Nanobody substitutions against a bacterial four-helix bundle protein

The target was a bacterial four-helix bundle protein: MVGSYERLEVWERAHALALRIYAVTRNFPRAELYGLVSQLRRAAVGVPTNIAEGQSRASRKDYLRFCFIARGSLSELTYLLRLARDLGYVSVEDYTSAVEECDRVGRMLNGLMNYLGKSQVARV

The starting nanobody, numbered sequentially along its chain, was: EVQLQASGGGLVQAGGSLRLSCAASGSFYGIVSMAWYRQSPGKERELVAKSAGPLTYLADSVKGRFTISNDAAKNTVDLQMNSLKPEDTAVYYCNARVLTVSASGTSDYDVWGQGTQVTVSS

In silico complex, binder last:
């Protein structure tokens, strides 16, 4: 069963990931400030903000819906990280660490979503 | 490089109140969360309360009696403990999850304070 602490832990890890993305993108070329930097940071922030929004809702259906949105942001972030690495903006070390955290948040988020889906399903 | 300094413990009668305070100092990029744990003799350390951005957690055993608050400007977290019971007797540890940036990359890890004794007499 996913308790209140585990739900907070998903947010905690997502927030750490967002901080990591801000740190990683600090030294990108100025030409990317309103391009790739903005996109990476928006995707990263979209993960914890949507988790928090869902948790604040009374309905499990709404909670699950926001979790789907958060997972979408996480997928976008994962792609943008790959692009940043391929363009030479992110070191292999920073890329690997960030992707590992994306994977970790993804697994935790999927666990939460499975719990919410089971609780929503009628007992028959 | 990151240090946590906790204060506010002591001896108090059942029904009384104590306030614990913890301050983070040193070099870090950001604080992910701050928390209070406790450990009684012969038991494992347990989470009492955590503050993580807009979210808070309180263990069931302390809900309605304890409150956690933070001051992000000072990097502090406080635990207000009211209606104390003998079973609240423990060493209380401040914890922070911090993110750091170095030449070798970014990392996040837990930092622990040295602990402060809380003793509740009946």
């Amino acid at each position: 069963m996913v308790g209140s602490y585990e739900r907070l832990e998903v947010w905690e890890r997502a927030h750490a990931l967002a901080l990591r993305i801000y740190a990683v993108t600090r030294n990108f070329p100025r030409a990317e400030l309103y391009g790739l930097v903005s996109q990476l940071r928006r995707a990263a922030v979209g993960v914890p903000t949507n988790i928090a929004e869902g948790q604040s809702r009374a309905s499990r259906k709404d909670y699950l819906r926001f979790c789907f949105i958060a997972r979408g942001s996480l997928s976008e972030l994962t792609y943008l990280l790959r692009l940043a690495r391929d363009l030479g903006y992110v070191s292999v070390e920073d890329y690997t660490s960030a992707v590992e955290e994306c994977d970790r948040v993804g697994r935790m988020l999927n666990g939460l979503m499975n719990y919410l889906g089971k609780s929503q399903v009628a007992r028959v | 490089e990151v240090q946590l300094q906790a204060s506010g413990g002591g001896l108090v009668q059942a029904g009384g109140s104590l306030r614990l305070s913890c301050a983070a100092s040193g070099s870090f990029y950001g604080i992910v969360s701050m928390a209070w744990y406790r450990q009684s003799p012969g038991k494992e350390r347990e989470l009492v309360a955590k503050s993580a951005g807009p979210l808070t957690y309180l263990a069931d055993s302390v809900k309605g009696r304890f409150t956690i608050s933070n001051d992000a400007a000072k990097n502090t977290v406080d635990l207000q403990m009211n209606s104390l019971k003998p079973e609240d007797t423990a060493v209380y540890y401040c914890n922070a999850r911090v993110l750091t940036v170095s030449a070798s990359g970014t990392s996040d890890y837990d930092v622990w304070g040295q602990g402060t004794q809380v003793t509740v007499s009946s």

All structures and changes in binding were predicted by computation, and none was confirmed by measurement.

1. Benchmarked against the starting design, our first reference, the G105A variant ranked about equally for predicted binding. Gly105, in the binder's CDR3, only grazed the target's Asp94, and alanine did the same. The binder's Leu99 lost its packing against target Arg20, at no apparent cost. We kept the reference.

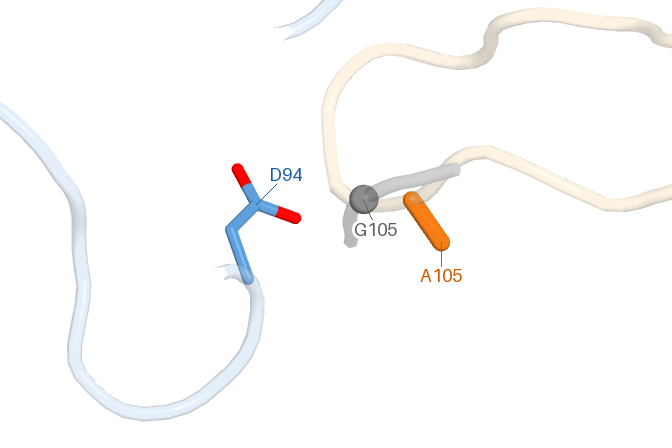
G105A is shown with target Asp94, with the old side chain gray, the new one orange and target residues blue, as in all the close-ups. Throughout, dashed lines are the polar contacts of just the one model drawn; the text goes by what most predictions agree on, which may be fewer bonds.

2. For L55F, predicted binding to the target was higher. Leu55, in the binder's CDR2, had packed against target Leu8, Trp11 and Gln55. Phenylalanine kept these contacts and also reached the target's Ala52, so the larger ring probably covered this mostly nonpolar patch more fully. Elsewhere, binder Asp108 no longer lay near the like-charged target Glu101. This variant became the reference.

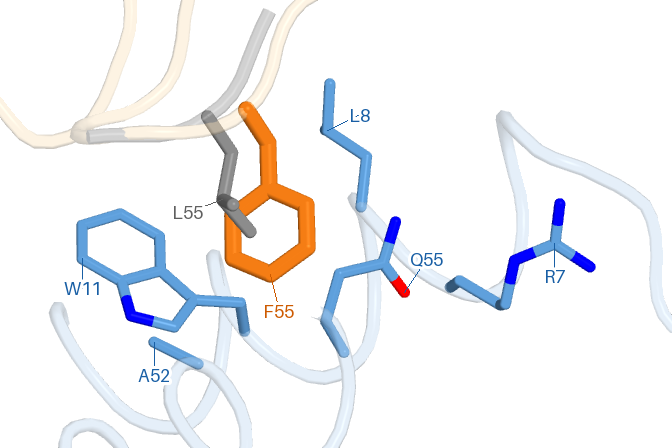
L55F is shown with target Arg7, Leu8, Trp11, Ala52 and Gln55.

3. With G53D, recognition of the target was predicted to deteriorate sharply. The binder's Gly53, in CDR2, had only brushed target Trp11. With aspartate there, no reliable model of the complex emerged, so we had no new contacts to inspect. The loop may have needed glycine's small size or backbone freedom. The substitution was dropped.

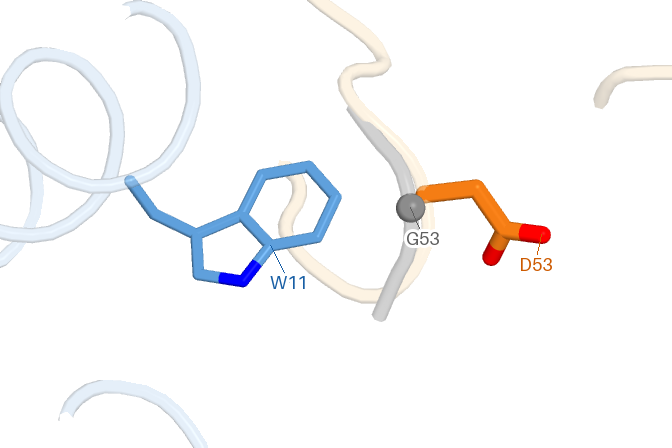
G53D is shown with target Trp11.

4. G105N was expected to make the binder neither tighter nor looser than the reference. Asparagine, like glycine and alanine before it, scarcely met target Asp94. This CDR3 position seemed to lie at the rim of the interface, where neither a methyl group nor an amide found much to do. Gly105 stayed.

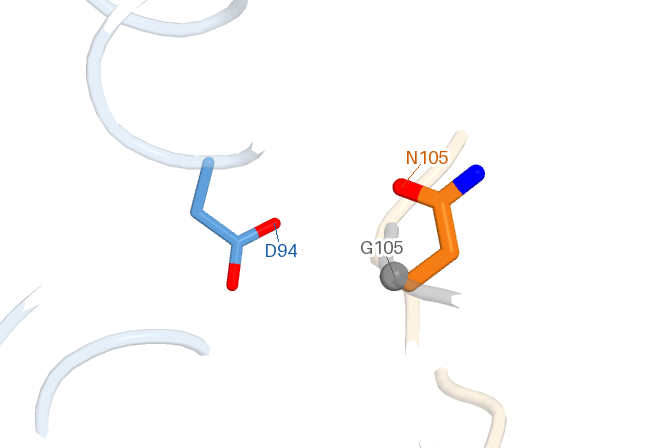
G105N is shown with target Asp94.

5. According to the prediction, G53L made the binder much worse at holding the target. Leucine made no more than glycine's glancing contact with target Trp11. The neighbouring binder Ala52 lost its packing on target Leu8, while binder Thr106 gained packing on target Arg20. A nonpolar side chain had fared as poorly as a charged one, which suggested a problem of space or loop shape. We kept Gly53.

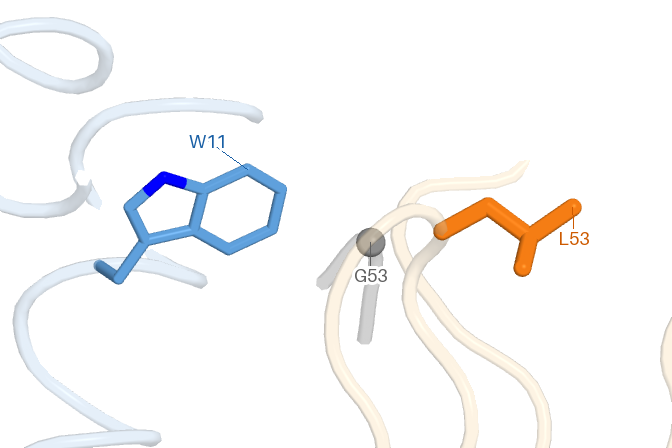
G53L is shown with target Trp11.

6. Against the reference, F55Y was predicted to leave binding essentially unchanged. Tyrosine packed on the same target residues as phenylalanine: Leu8, Trp11, Ala52 and Gln55. The aromatic ring appeared to be what mattered, and the added hydroxyl was tolerated without a benefit. Phe55 remained in the binder.

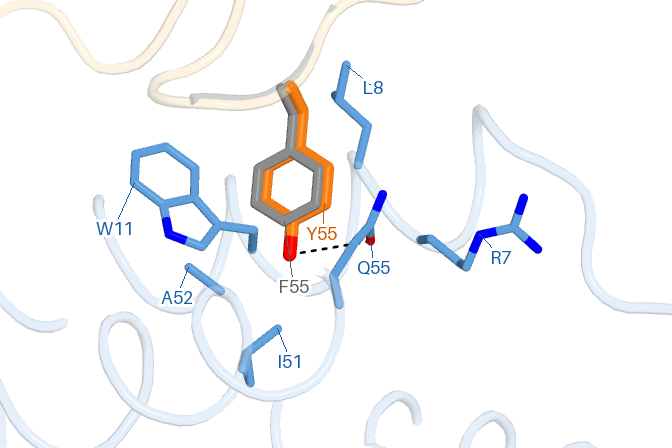
F55Y is shown with target Arg7, Leu8, Trp11, Ile51, Ala52 and Gln55.

7. Benchmarked against the reference, the S33N variant ranked lower for predicted binding. Ser33, in the binder's CDR1, packed against target Glu12 and hydrogen-bonded to it. Asparagine did both as well, so the contacts did not explain the decline. Perhaps the bulkier amide fitted less comfortably than a small hydroxyl. We retained serine.

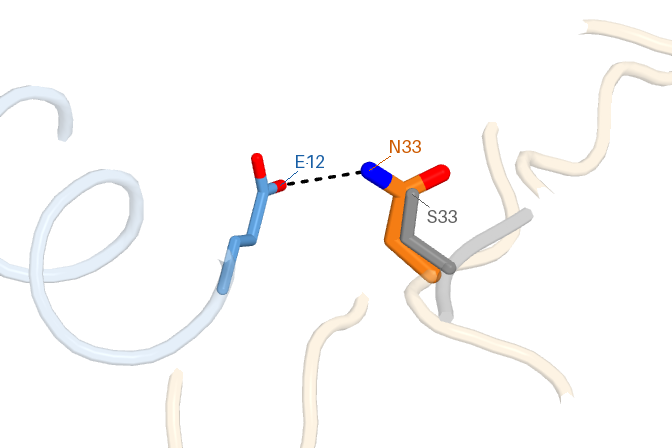
S33N is shown with target Glu12.

8. For Y57F, computed binding held about steady. The binder's Tyr57, in CDR2, rested against target Tyr5, and so did phenylalanine. Removing the hydroxyl left the ring available for packing, which suggested that the hydroxyl had contributed little. With nothing gained, the reference stood.

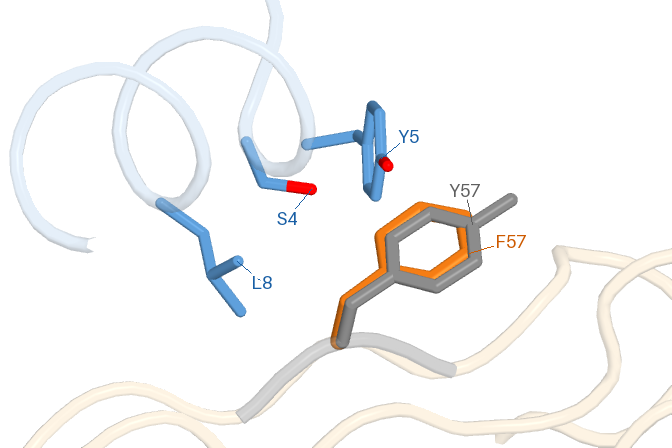
Y57F is shown with target Ser4, Tyr5 and Leu8.

9. With Y29F, recognition of the target was predicted to improve. In the reference, the binder's CDR1 residue Tyr29 packed against target Tyr22 and Ala23. Phenylalanine held both and also lay against target Arg26. Tyrosine had reached Arg26 in the starting model, so that contact alone was an uncertain explanation, but a wholly nonpolar ring may have settled better on this helix. The variant, carrying L55F and Y29F, became the reference.

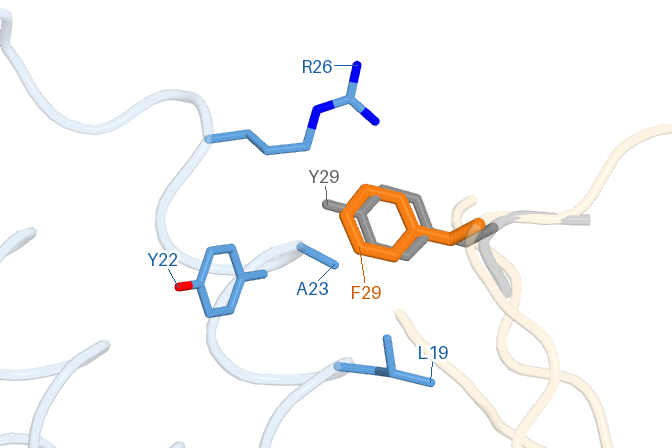
Y29F is shown with target Leu19, Tyr22, Ala23 and Arg26.

10. L99V was expected to leave the binder about as tight as the reference. Leu99, in CDR3, packed on target Leu19 and Arg20, whereas the shorter valine reached only Leu19. Meanwhile, binder Phe29 gained packing on Leu19. That may have offset the loss, or the Arg20 contact may have mattered little, as the first variant had suggested. We kept leucine.

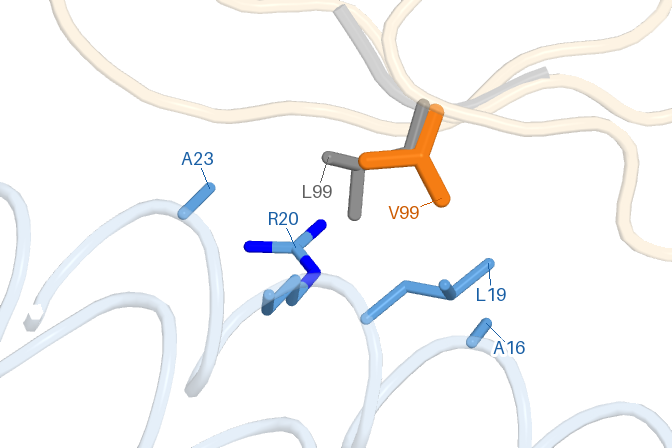
L99V is shown with target Ala16, Leu19, Arg20 and Ala23.

11. According to the prediction, K50L left the binder far less able to hold the target. Lys50, in CDR2, had formed a salt bridge with target Glu12 and a hydrogen bond to target Tyr5, while packing against Tyr5 and Leu8. The leucine variant gave no trustworthy bound arrangement. Leucine could supply neither the charge nor the hydrogen bond, which plausibly removed an anchor. Lys50 stayed.

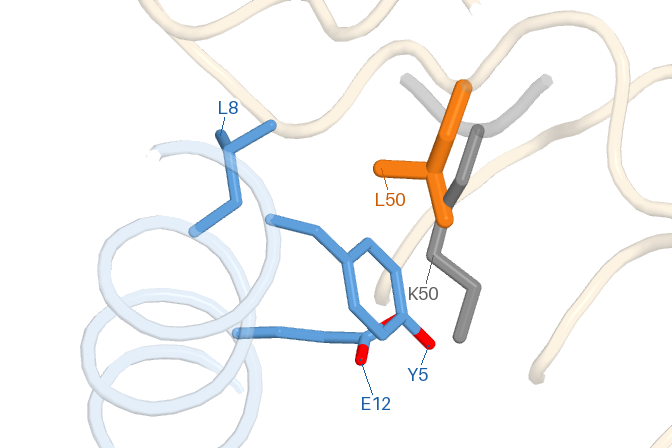
K50L is shown with target Tyr5, Leu8 and Glu12.

12. Against the reference, V32R was predicted to give a much poorer binder. Val32, in CDR1, packed on target Glu12 and Ala16. Arginine kept that packing and added a salt bridge to Glu12, but brought its positive charge near target Arg13. Binder Phe55 gained contact with target Arg7, and binder Arg97 no longer lay near Arg13. However, binder Leu99 lost its packing on target Arg20, and binder Thr106 lost its backbone hydrogen bond to that residue. Repulsion and crowding probably outweighed the new salt bridge, and we kept valine.

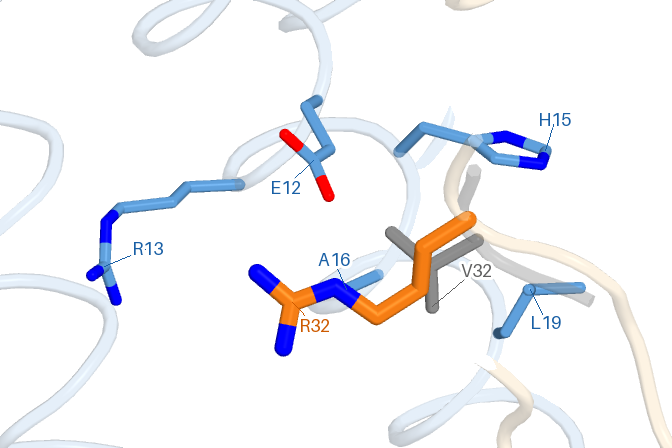
V32R is shown with target Glu12, Arg13, His15, Ala16 and Leu19.

13. Benchmarked against the reference, the F29I variant ranked lower for predicted binding. The binder's Phe29 had lain against target Tyr22, Ala23 and Arg26, whereas isoleucine only skimmed Leu19 and Ala23. Being nonpolar was apparently not enough, and the site seemed to call for the reach and flat face of a ring. Phe29 was retained.

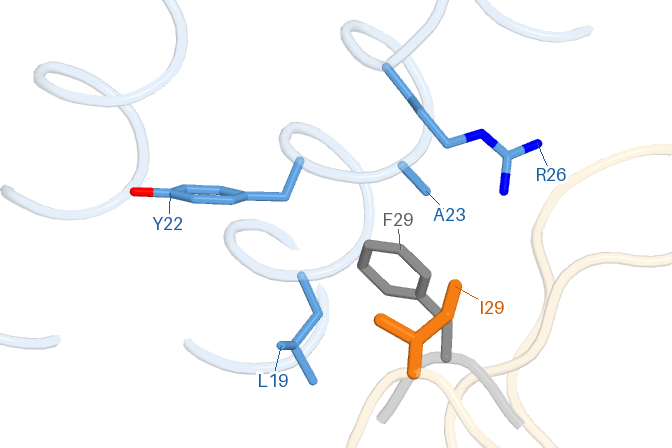
F29I is shown with target Leu19, Tyr22, Ala23 and Arg26.

14. For D108E, modelled binding to the target was higher. In the reference, Asp108 in the binder's CDR3 formed a salt bridge with target Arg20. Glutamate, longer by one methylene, paired with target Arg13 instead. Binder Ile31 gained a backbone hydrogen bond to target His15, binder Phe55 gained packing on target Arg7, and binder Thr106 lost its backbone hydrogen bond to Arg20. The benefit may have come from the new pairing or from this wider resettling. D108E joined L55F and Y29F in the new reference.

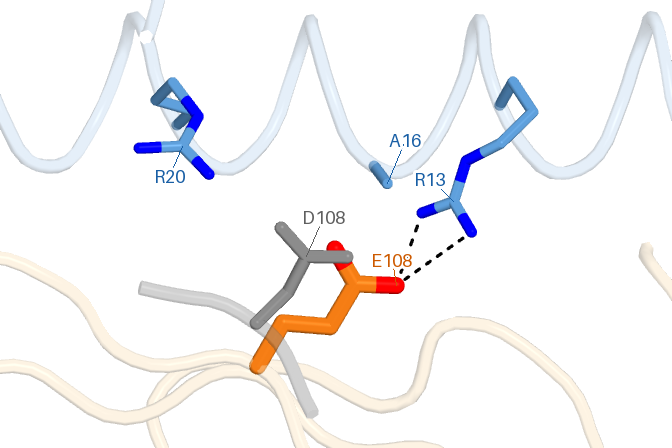
D108E is shown with target Arg13, Ala16 and Arg20.

15. With T56D, recognition of the target was predicted to deteriorate. Thr56, in the binder's CDR2, lightly touched target Ser4 and Leu8, and aspartate brushed only Leu8. The backbone hydrogen bond from binder Ile31 to target His15 disappeared, as did the packing of binder Phe55 on target Arg7. An unpaired charge beside a nonpolar patch may have shifted the binder's seating. We kept threonine.

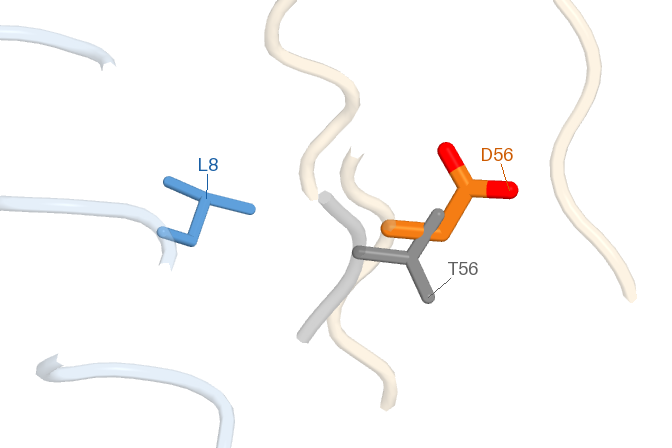
T56D is shown with target Leu8.

16. G53A was expected to make the binder far looser than the reference. Alanine, like glycine, only grazed target Trp11, so the contacts offered no explanation. Yet a single methyl group had now joined aspartate and leucine in causing a large predicted loss. The likeliest reading was that CDR2 needed a backbone conformation, or a close fit, that glycine best allowed. Gly53 stayed.

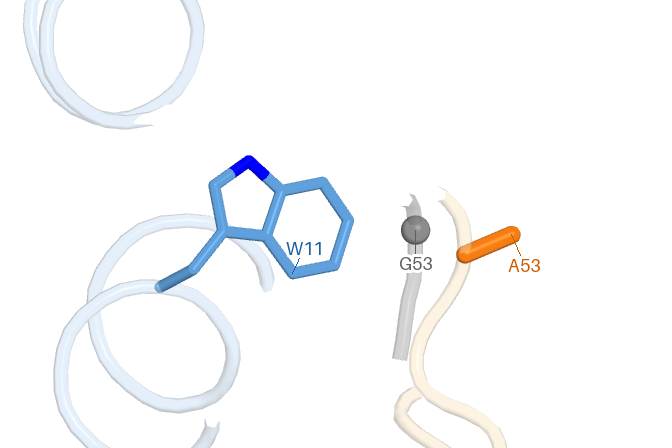
G53A is shown with target Trp11.

17. According to the prediction, I31P made the binder worse at holding the target. Ile31, in CDR1, had hydrogen-bonded through its backbone to target His15, while proline made no stable contact. Binder Phe29 also lost its packing on target Tyr22 and Ala23, and binder Lys50 lost its hydrogen bond to target Tyr5. Proline lacks a backbone NH and restricts the chain, so it probably reshaped the loop. We retained isoleucine.

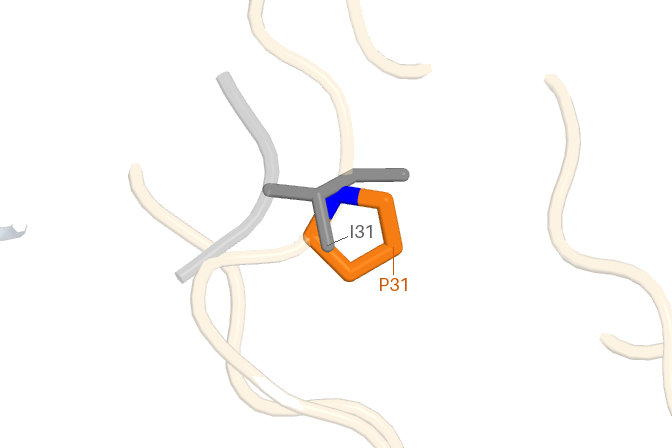
I31P is shown on its own, with no target residue close enough to be drawn.

The best design overall carried Y29F, L55F and D108E. It had a confidently modelled interface and was predicted to bind far better than the starting nanobody: EVQLQASGGGLVQAGGSLRLSCAASGSFFGIVSMAWYRQSPGKERELVAKSAGPFTYLADSVKGRFTISNDAAKNTVDLQMNSLKPEDTAVYYCNARVLTVSASGTSEYDVWGQGTQVTVSS

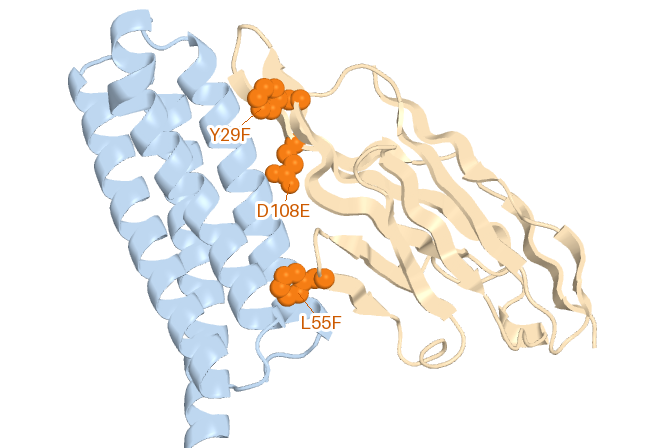
The whole final complex is shown with the target pale blue, the binder pale orange and the side chains that differ from the start as orange spheres.

So what did this target want from a binder? The predictions favored aromatic rings on two helical patches: phenylalanine or tyrosine at binder position 55, against target Leu8, Trp11 and Ala52, and phenylalanine at position 29, against target Leu19, Tyr22, Ala23 and Arg26. Between them, target Glu12 was best served by the binder's Lys50, with a small Ser33 and a compact, nonpolar Val32 alongside. At binder position 108, the models preferred glutamate, paired with target Arg13, to aspartate.

The predictions also favored keeping the binder's Gly53 and the Ile31 backbone that reached target His15. They allowed more freedom elsewhere in the binder: either tested ring at 57, leucine or valine at 99, and glycine, alanine or asparagine at 105. They argued against adding a side chain at 53, replacing Lys50 with leucine, or giving up the ring at 29, and against proline at 31, arginine at 32, asparagine at 33 and aspartate at 56.